A phenylalanine on a helix, with a tryptophan and two tyrosines nearby, marks the site that a nanobody is modelled to occupy on this ThiF family adenylyltransferase. The site also takes in a short stretch running from a serine to a proline. All structures and binding outcomes described here are computed, and none has been measured.

The target sequence is: MESYIQGHKVAINALDFSTDIPLVFDRICQKHNIMVLHPYNLGWGGLVTVIAPDSLSLDSLIKPNEEFNEIKIVKYFSNYLKFWGHPQKWIDEILEEYCNEKEKLSPPQLSVGSWIVAGMCTHLLFKIATKREIKKFPEFYFSSINTD

The starting nanobody is: QVQLVESGGGLVQTGGSLRLSCAASGRTSSIKATGWFRQAPGKEREFVSSIFTYNDNTFYANSVKGRFTISRDNAKNTVYLQMNSLKAEDTAVYYCAAMAALTFDIDDEDEYDYWGQGTQVTVSS

In silico complex, binder last:
């Protein structure tokens, strides 16, 4: 993994968070001064966060001795949106469904969400390549037509 | 892993001021946010204020907004609560607390992993 990513300036991490491999990937990229885009297809919406060499990493969302999983990331984003006055009930419903029905499976991905995050990642790649300012984790970009 | 020690409590007259300090030691790099809670006799512990380590954003309960100011000195691993225009209803034991994981449930005491022993603040008329 490490030798393959050397010389690149940006990576996209869409790895399954059923293990800690995505966190190891991010740590290696931070060590090599590589920005990592994390797209999350939420079905009717999309979310992208950027792990930069100088930003917090996703392991900041877990307590010591806790296992990391994708639900913690989505829960963090939902609580962030709620805190700033933009609650997304449809995300909370997705979270409840995933917790109850599919303990090891990734959340379902709709083509709508895939196109949204692809557009967001393309825009971010342009901003990074042209050295424009971007939001970094723990901040993020979110887009959906759905409202609560 | 992280120890928190409060100081600066005491007796003060209505309208007066106090500054509380919360000194952190141990694995302080794991702290994502530090907050203050308070508990008056016979009441539930309630949120007062918090500050995030990553960007120094501050948050306040409505009952203290405009009167209390939270701040941080990273070099000293210390968080302060400046309490001005104190009222009798501010009388309580004040607890410093810290989060090990980043979350925006800042007023939920269950999200705080480390707690100090508390310091008494008494506001007399």
């Amino acid at each position: 993994m490490e030798s393959y990513i050397q010389g690149h300036k940006v990576a996209i991490n869409a790895l399954d968070f059923s293990t800690d491999i995505p966190l190891v990937f991010d740590r290696i990229c931070q060590k090599h001064n590589i920005m990592v885009l994390h797209p999350y297809n939420l079905g009717w919406g999309g979310l992208v966060t950027v792990i930069a060499p100088d930003s917090l990493s996703l392991d900041s969302l877990i307590k010591p001795n806790e296992e990391f999983n994708e639900i913690k990331i989505v829960k963090y984003f939902s609580n962030y949106l709620k805190f700033w006055g933009h609650p997304q009930k449809w995300i909370d419903e997705i979270l409840e469904e995933y917790c109850n029905e599919k303990e090891k499976l990734s959340p379902p991905q709709l083509s709508v969400g895939s196109w949204i995050v692809a557009g967001m990642c393309t825009h971010l790649l342009f901003k990074i390549a042209t050295k424009r300012e971007i939001k970094k984790f723990p901040e993020f970009y979110f887009s959906s037509i759905n409202t609560d | 892993q992280v120890q928190l020690v409060e100081s600066g409590g005491g007796l003060v007259q209505t309208g007066g001021s106090l500054r509380l300090s919360c000194a952190a030691s141990g694995r302080t790099s794991s702290i994502k946010a530090t907050g203050w809670f308070r508990q008056a006799p016979g009441k539930e512990r309630e949120f007062v204020s918090s500050i995030f380590t990553y960007n120094d954003n501050t948050f306040y309960a409505n009952s203290v907004k405009g009167r209390f100011t939270i701040s941080r000195d990273n070099a000293k691993n210390t968080v302060y609560l400046q309490m001005n225009s104190l009222k009798a209803e501010d009388t309580a034991v004040y607890y410093c607390a810290a989060m090990a994981a980043l979350t925006f449930d800042i007023d939920d005491e269950d999200e705080y992993d480390y707690w100090g022993q508390g310091t008494q603040v008494t506001v007399s008329s």

Numbering runs sequentially along each chain and follows no antibody scheme. In the starting model, the binder's CDR3 loop makes most of the contacts. Its Ala101 lies against target Ile62 and Lys63, and Asp113 forms a salt bridge with that lysine. Binder Leu102 shares a backbone hydrogen bond with target Ser60 and rests against Leu61, Tyr76 and Pro138. Binder Phe104 meets target Tyr76, Tyr80 and Phe83, while Ile106 also touches Phe83. From CDR2, Tyr54 reaches target Leu56 and Pro138, and Phe59 reaches Phe83. From CDR1, Lys32 meets target Ser60.

Every replacement is made in the binder. Each variant is built on and compared with the incumbent, the best design so far.

## Variant 1: Thr103Ser

Thr103Ser, in CDR3, is predicted to be advantageous. Neither threonine nor serine holds a steady contact with the target, but binder Ala101 now reaches target Leu61, and binder Asp105 reaches target Asn79. Removing threonine's branching methyl group may let the loop settle more closely. This variant becomes the incumbent.

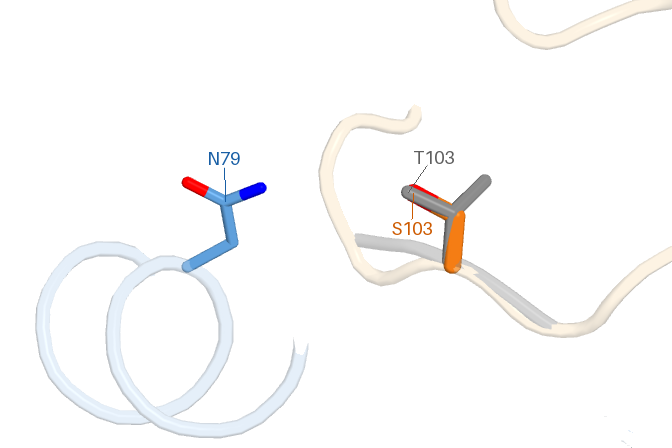
Thr103Ser is shown with target Asn79, with the old side chain in gray, the new one in orange and target residues in blue. These views use one predicted model apiece and draw its polar contacts as dashes; the text counts only contacts that most of the models share.

## Variant 2: Lys32Gln/Asp107Glu

Lys32Gln/Asp107Glu gives a better predicted binder. In CDR1, glutamine touches target Ser60 as lysine did, but without the positive charge. Position 107, in CDR3, has no lasting target contact with either acid. The contacts do not explain the gain, and neither replacement can be credited alone. Both are carried forward.

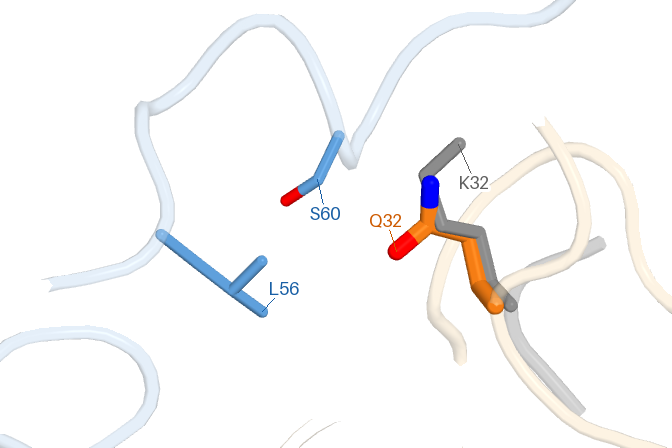
Lys32Gln is shown with target Leu56 and Ser60.

## Variant 3: Phe59Tyr

Phe59Tyr is predicted to be tolerated, with no clear gain or loss. In the incumbent, this CDR2 phenylalanine lies against both Phe83 and Trp84 of the target. Tyrosine keeps Phe83 and loses Trp84, which suggests that the tryptophan contact is dispensable here. The incumbent stays, with Phe59.

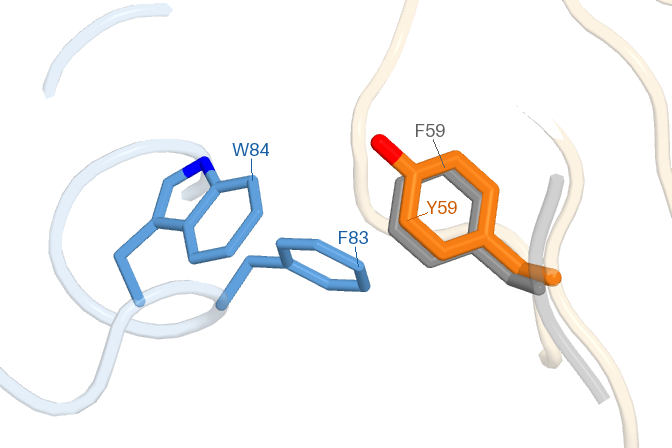
Phe59Tyr is shown with target Phe83 and Trp84.

## Variant 4: Phe104Met/Asp110Gln

Phe104Met/Asp110Gln, both in CDR3, yields a poorer predicted binder. Methionine still meets target Tyr80 and Phe83 but misses Tyr76, and glutamine gives up the aspartate's marginal contact with target Lys63. Elsewhere, binder Leu102 regains target Leu61, a contact absent from the incumbent, while binder Phe59 loses target Trp84.

A flexible methionine plausibly fills this aromatic cluster less well than a flat ring, although the lost charge at 110 may also contribute. Neither replacement is kept.

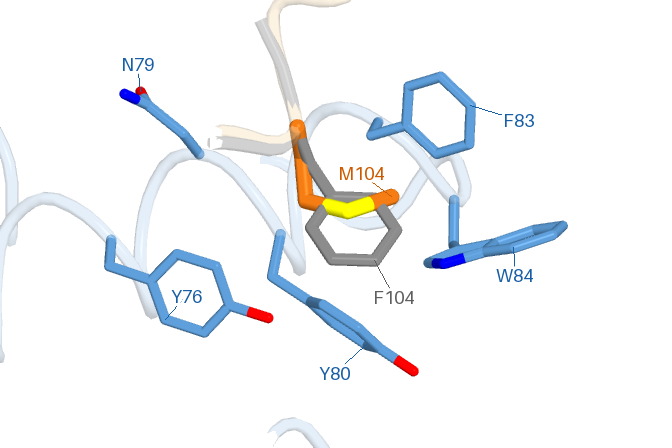
Phe104Met is shown with target Tyr76, Tyr80, Phe83 and Trp84.

## Variant 5: Leu102Pro/Phe104Leu

The pair Leu102Pro/Phe104Leu is predicted to be severely damaging. The nanobody can no longer be placed reliably, so there are no new contacts to read. Proline lacks an amide hydrogen and restricts the main chain, which could disrupt the backbone bond between Leu102 and target Ser60. Leucine at 104 also removes the ring from among the target's aromatics. Either could be responsible, and both are discarded.

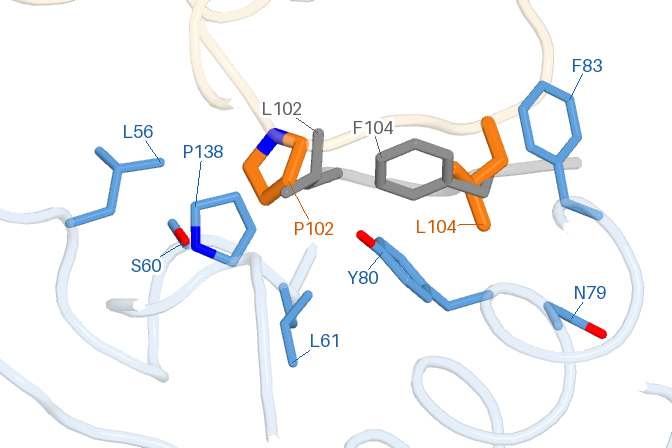
Leu102Pro/Phe104Leu is shown with target Ser60, Leu61, Tyr80, Phe83 and Pro138.

## Variant 6: Ala101Leu/Asp110Asn

With Ala101Leu/Asp110Asn, the nanobody is a far poorer predicted binder. Again the model finds no dependable arrangement of the complex. In the incumbent, Ala101 sits against target Leu61, Ile62 and Lys63, whereas Asp110 only grazes Lys63. Crowding by the larger leucine is a reasonable inference, but the effect of neutralizing position 110 cannot be separated from it. The incumbent is unchanged.

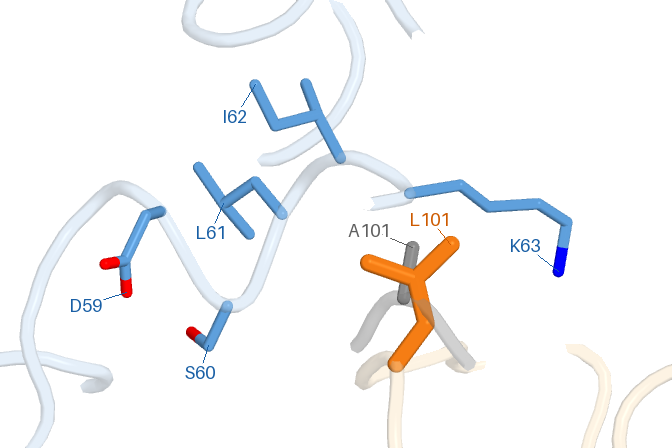
Ala101Leu is shown with target residues Asp59 through Lys63.

## Variant 7: Leu102Phe/Asp110Glu

Leu102Phe/Asp110Glu is predicted to be strongly damaging. Phenylalanine preserves the backbone bond to target Ser60 and the contacts with Tyr76 and Pro138, and it also presses against Leu56, Ser60 and Leu61. Glutamate at 110 loses the faint touch on target Lys63, and binder Phe59 loses target Trp84.

Touching more residues does not guarantee a better fit. The rigid ring may suit this hollow badly and shift the rest of the binder, though it is not tested alone. The pair is dropped.

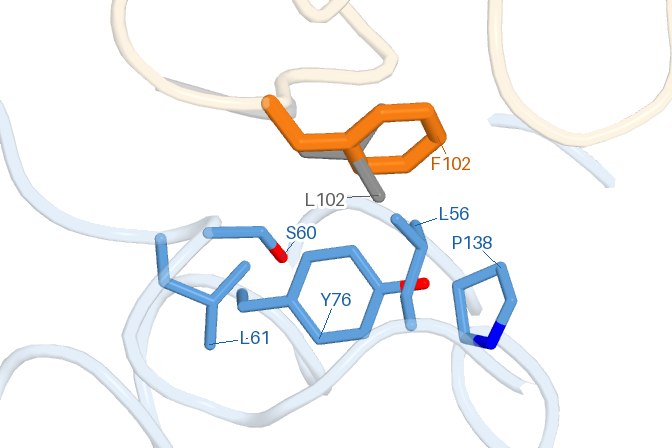
Leu102Phe is shown with target Leu56, Ser60, Leu61, Tyr76 and Pro138.

## Variant 8: Leu102Ile

On its own, Leu102Ile makes a far poorer predicted binder. Isoleucine keeps the backbone bond and lies against target Ser60 and Pro138, but it no longer reaches Tyr76. Binder Ala100 gains a contact with target Pro64, and Asp110 gains a hydrogen bond to target Lys63 involving the backbone, yet these do not compensate.

The two side chains are isomers of similar hydrophobicity, so the result points to shape. Isoleucine branches next to the backbone, while leucine branches one carbon farther out, where it apparently fits better. Leu102 stays.

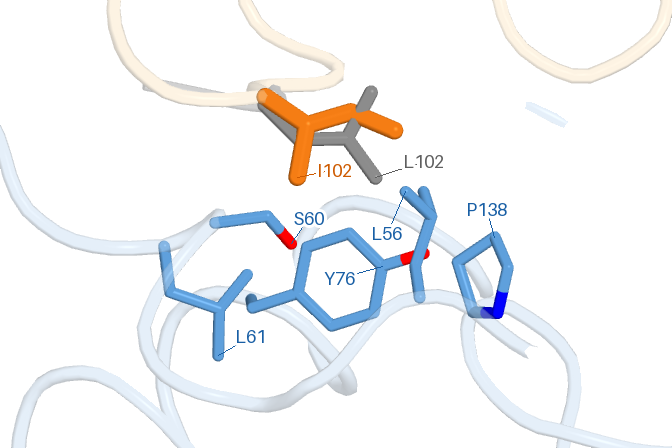
Leu102Ile is shown with target Leu56, Ser60, Leu61, Tyr76 and Pro138.

## Variant 9: Gln32Leu/Asp105Asn

Gln32Leu/Asp105Asn is predicted to be tolerated, leaving the design about level. Leucine meets target Ser60 just as glutamine does. In CDR3, asparagine stays against target Asn79 but lacks the hydrogen bond that the incumbent's Asp105 makes to it. Unless the two effects cancel, neither a polar group at 32 nor that bond matters much. The incumbent is retained.

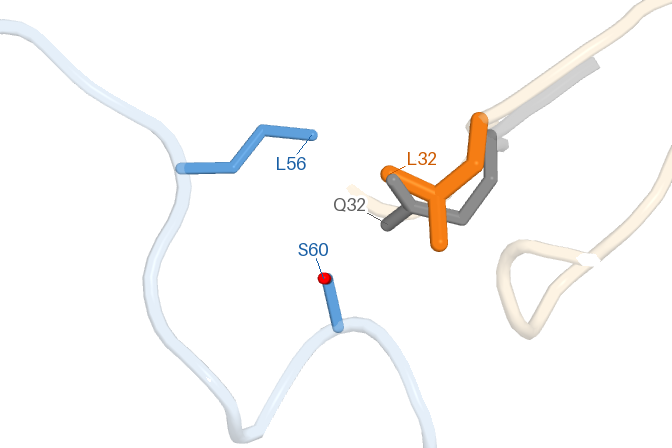
Gln32Leu is shown with target Leu56 and Ser60.

## Variant 10: Thr58Ala/Asp105Leu

Together, Thr58Ala/Asp105Leu are predicted to be advantageous. Position 58, in CDR2, has no steady target contact before or after. Leucine at 105 gives up the hydrogen bond to target Asn79 but still rests against that residue, and binder Leu102 recovers its contact with target Leu61.

Leucine may cover Asn79 without the cost of stripping water from a carboxylate, although an indirect effect of Ala58 is also possible. Both replacements enter the new incumbent.

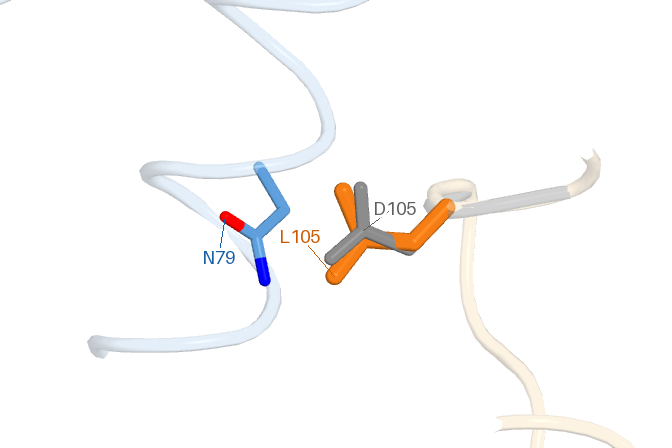
Asp105Leu is shown with target Asn79.

## Variant 11: Ile106Thr

A poorer predicted binder results from Ile106Thr in CDR3. Isoleucine lies against target Phe83, whereas threonine only brushes it, and binder Phe59 also loses target Trp84. Threonine keeps the branched shape but is shorter and carries a hydroxyl, so it probably offers the ring too little nonpolar surface. Ile106 is kept.

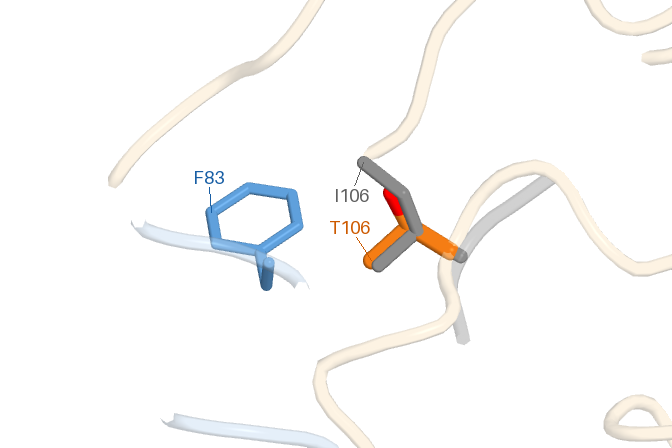
Ile106Thr is shown with target Phe83.

## Variant 12: Phe59Tyr/Phe104Leu

Phe59Tyr/Phe104Leu is predicted to be highly damaging. Tyr59 again keeps target Phe83 and loses Trp84. Leu104 holds target Tyr80 and Phe83 but, like methionine, falls short of Tyr76.

Because Phe59Tyr alone was tolerated in an earlier incumbent, Phe104Leu is the likelier cause. Hydrophobicity appears insufficient at 104 without a ring broad enough to span the cluster. Neither replacement is adopted.

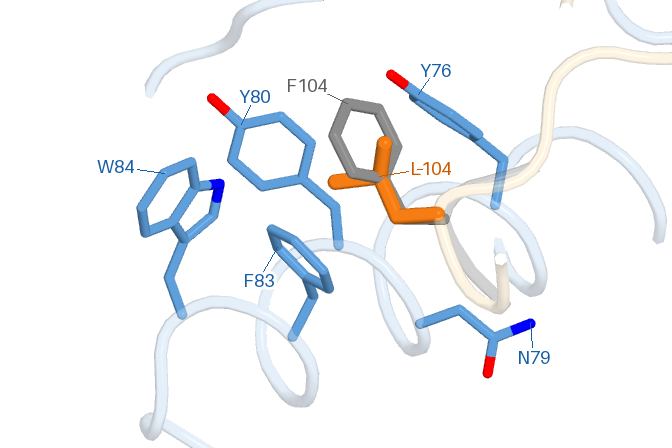
Phe104Leu is shown with target Tyr76, Tyr80, Phe83 and Trp84.

## Variant 13: Phe59Leu/Leu102Arg

The Phe59Leu/Leu102Arg variant is a much poorer predicted binder. Leu59 touches target Phe83 but not Trp84. Arg102 keeps the backbone bond to target Ser60 and the contacts with Tyr76 and Pro138, trades Leu61 for Leu56, and adds a hydrogen bond to Tyr76. Binder Ala101 also gains target Lys63, and Phe104 gains target Asn79.

One new hydrogen bond may not repay the cost of placing a long, charged side chain in a largely nonpolar hollow. Losing the ring at 59 could add to the harm. The incumbent stands.

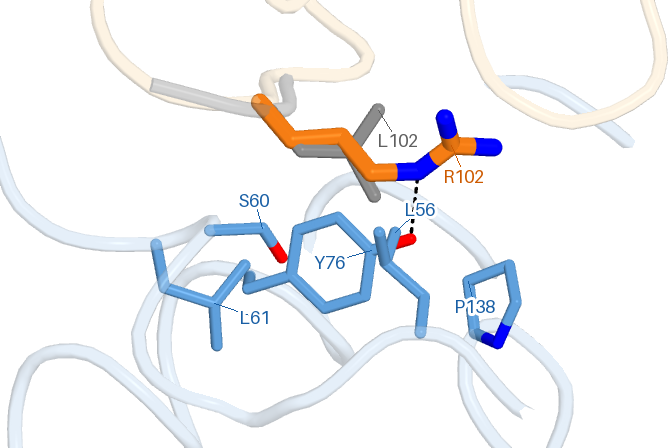
Leu102Arg is shown with target Leu56, Ser60, Leu61, Tyr76 and Pro138.

## Variant 14: Tyr54Ile/Leu105Phe

Tyr54Ile/Leu105Phe is predicted to be severely damaging, and the modelled position of the nanobody becomes too uncertain to interpret. In the incumbent, Tyr54 of CDR2 covers target Leu56 and Pro138, and Leu105 lies against target Asn79. Isoleucine may lack the tyrosine's reach and flat face, or phenylalanine may be too bulky at 105. The variant cannot distinguish these explanations and is set aside.

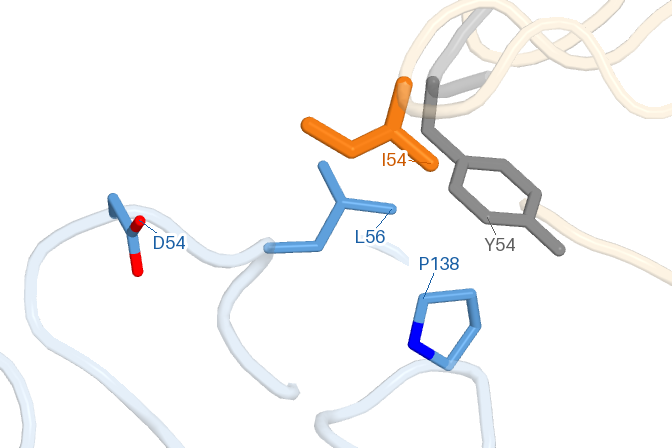
Tyr54Ile is shown with target Asp54, Leu56 and Pro138.

## Variant 15: Ala100Ile/Tyr114Phe

Ala100Ile/Tyr114Phe, both in CDR3, is predicted to be tolerated, with little net change. Isoleucine meets target Lys63 as alanine does, and phenylalanine drops the tyrosine's glancing contact with target Pro64. Binder Ala101 loses target Leu61. Position 100 seems to have room for a larger side chain, but the pair offers no evident benefit and is not carried forward.

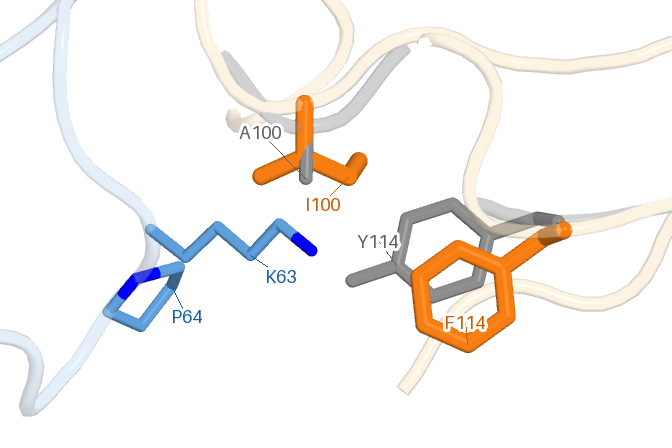
Ala100Ile/Tyr114Phe is shown with target Lys63 and Pro64.

## Variant 16: Leu102Trp/Leu105Lys

Combining Leu102Trp/Leu105Lys produces a far poorer predicted binder. Tryptophan keeps the backbone bond and touches target Leu56, Ser60, Tyr76 and Pro138, but not Leu61. Lys105 meets target Phe83 instead of Asn79, which binder Phe104 now touches. Binder Phe59 loses both target Phe83 and Trp84, and Ala101 loses target Leu61.

Such widespread changes suggest that the large indole displaces the binder, although the new charge at 105 may share the blame. Both leucines remain.

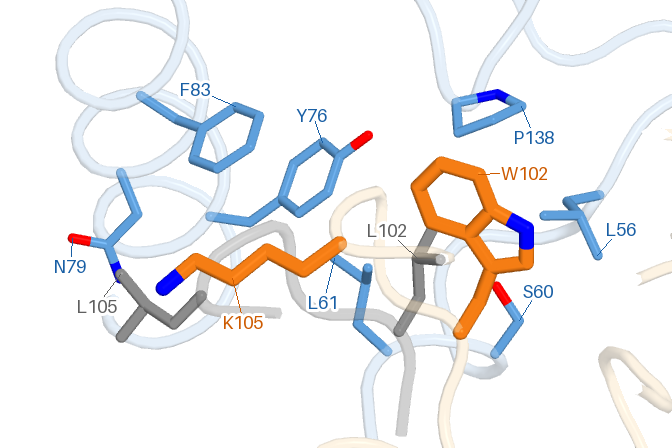
Leu102Trp/Leu105Lys is shown with target Leu56, Ser60, Tyr76, Asn79, Phe83 and Pro138.

## Variant 17: Arg27Asn

Arg27Asn, in CDR1, is predicted to be tolerated, neither helping nor harming appreciably. Arginine only skims target Pro64, and asparagine makes no steady contact. This edge of the interface appears to contribute little, and the incumbent keeps Arg27.

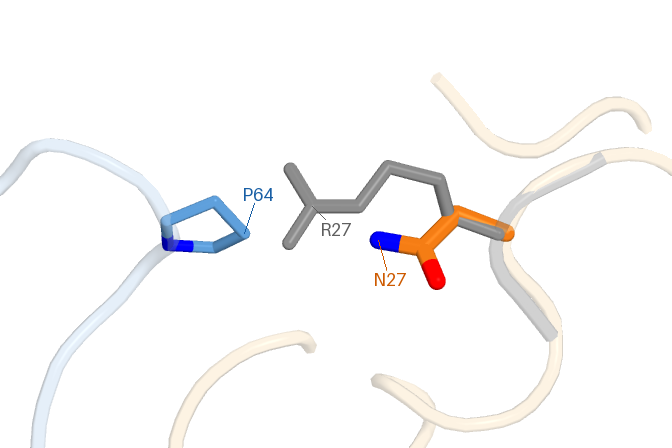
Arg27Asn is shown with target Pro64.

## What the target asks of a binder

The best design overall is variant 10, which carries Lys32Gln/Thr58Ala/Thr103Ser/Asp105Leu/Asp107Glu. It is a far better predicted binder than the starting nanobody, and its interface is modelled with confidence.

Its sequence is: QVQLVESGGGLVQTGGSLRLSCAASGRTSSIQATGWFRQAPGKEREFVSSIFTYNDNAFYANSVKGRFTISRDNAKNTVYLQMNSLKAEDTAVYYCAAMAALSFLIEDEDEYDYWGQGTQVTVSS

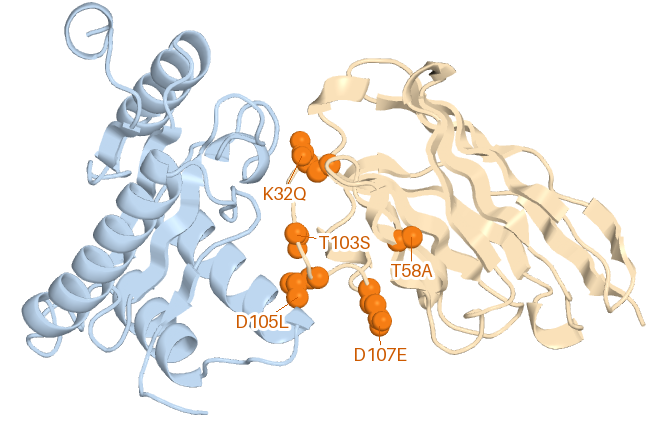
The whole final complex is shown with the target in pale blue, the binder in pale orange and the side chains that differ from the start as orange spheres.

The predictions favor a closely fitted, mostly nonpolar CDR3. Binder position 102 calls for leucine, bonded through its backbone to target Ser60 and nestled against Leu61, Tyr76 and Pro138. Position 104 is best served by phenylalanine spanning target Tyr76, Tyr80 and Phe83, and position 106 by a nonpolar side chain such as isoleucine against Phe83.

Around this core, the favored design has a small alanine at 101 beside target Leu61 and Ile62, and Tyr54 over target Leu56 and Pro138, though both were varied only in pairs. Phenylalanine or tyrosine at 59 can meet target Phe83. Serine is preferred to threonine at 103, and leucine suits 105 without a hydrogen bond to target Asn79. The salt bridge from binder Asp113 to target Lys63 persists but is untested. Binder positions 27, 32, 100 and 114 appear more permissive.

The predictions argue against isoleucine at 102 and a shorter, polar residue at 106. Paired replacements also warn against proline, aromatic or charged residues at 102, loss of the ring at 54 or 104, and added bulk at 101. At this site, the shape of a side chain appears to matter more than how many target residues it touches.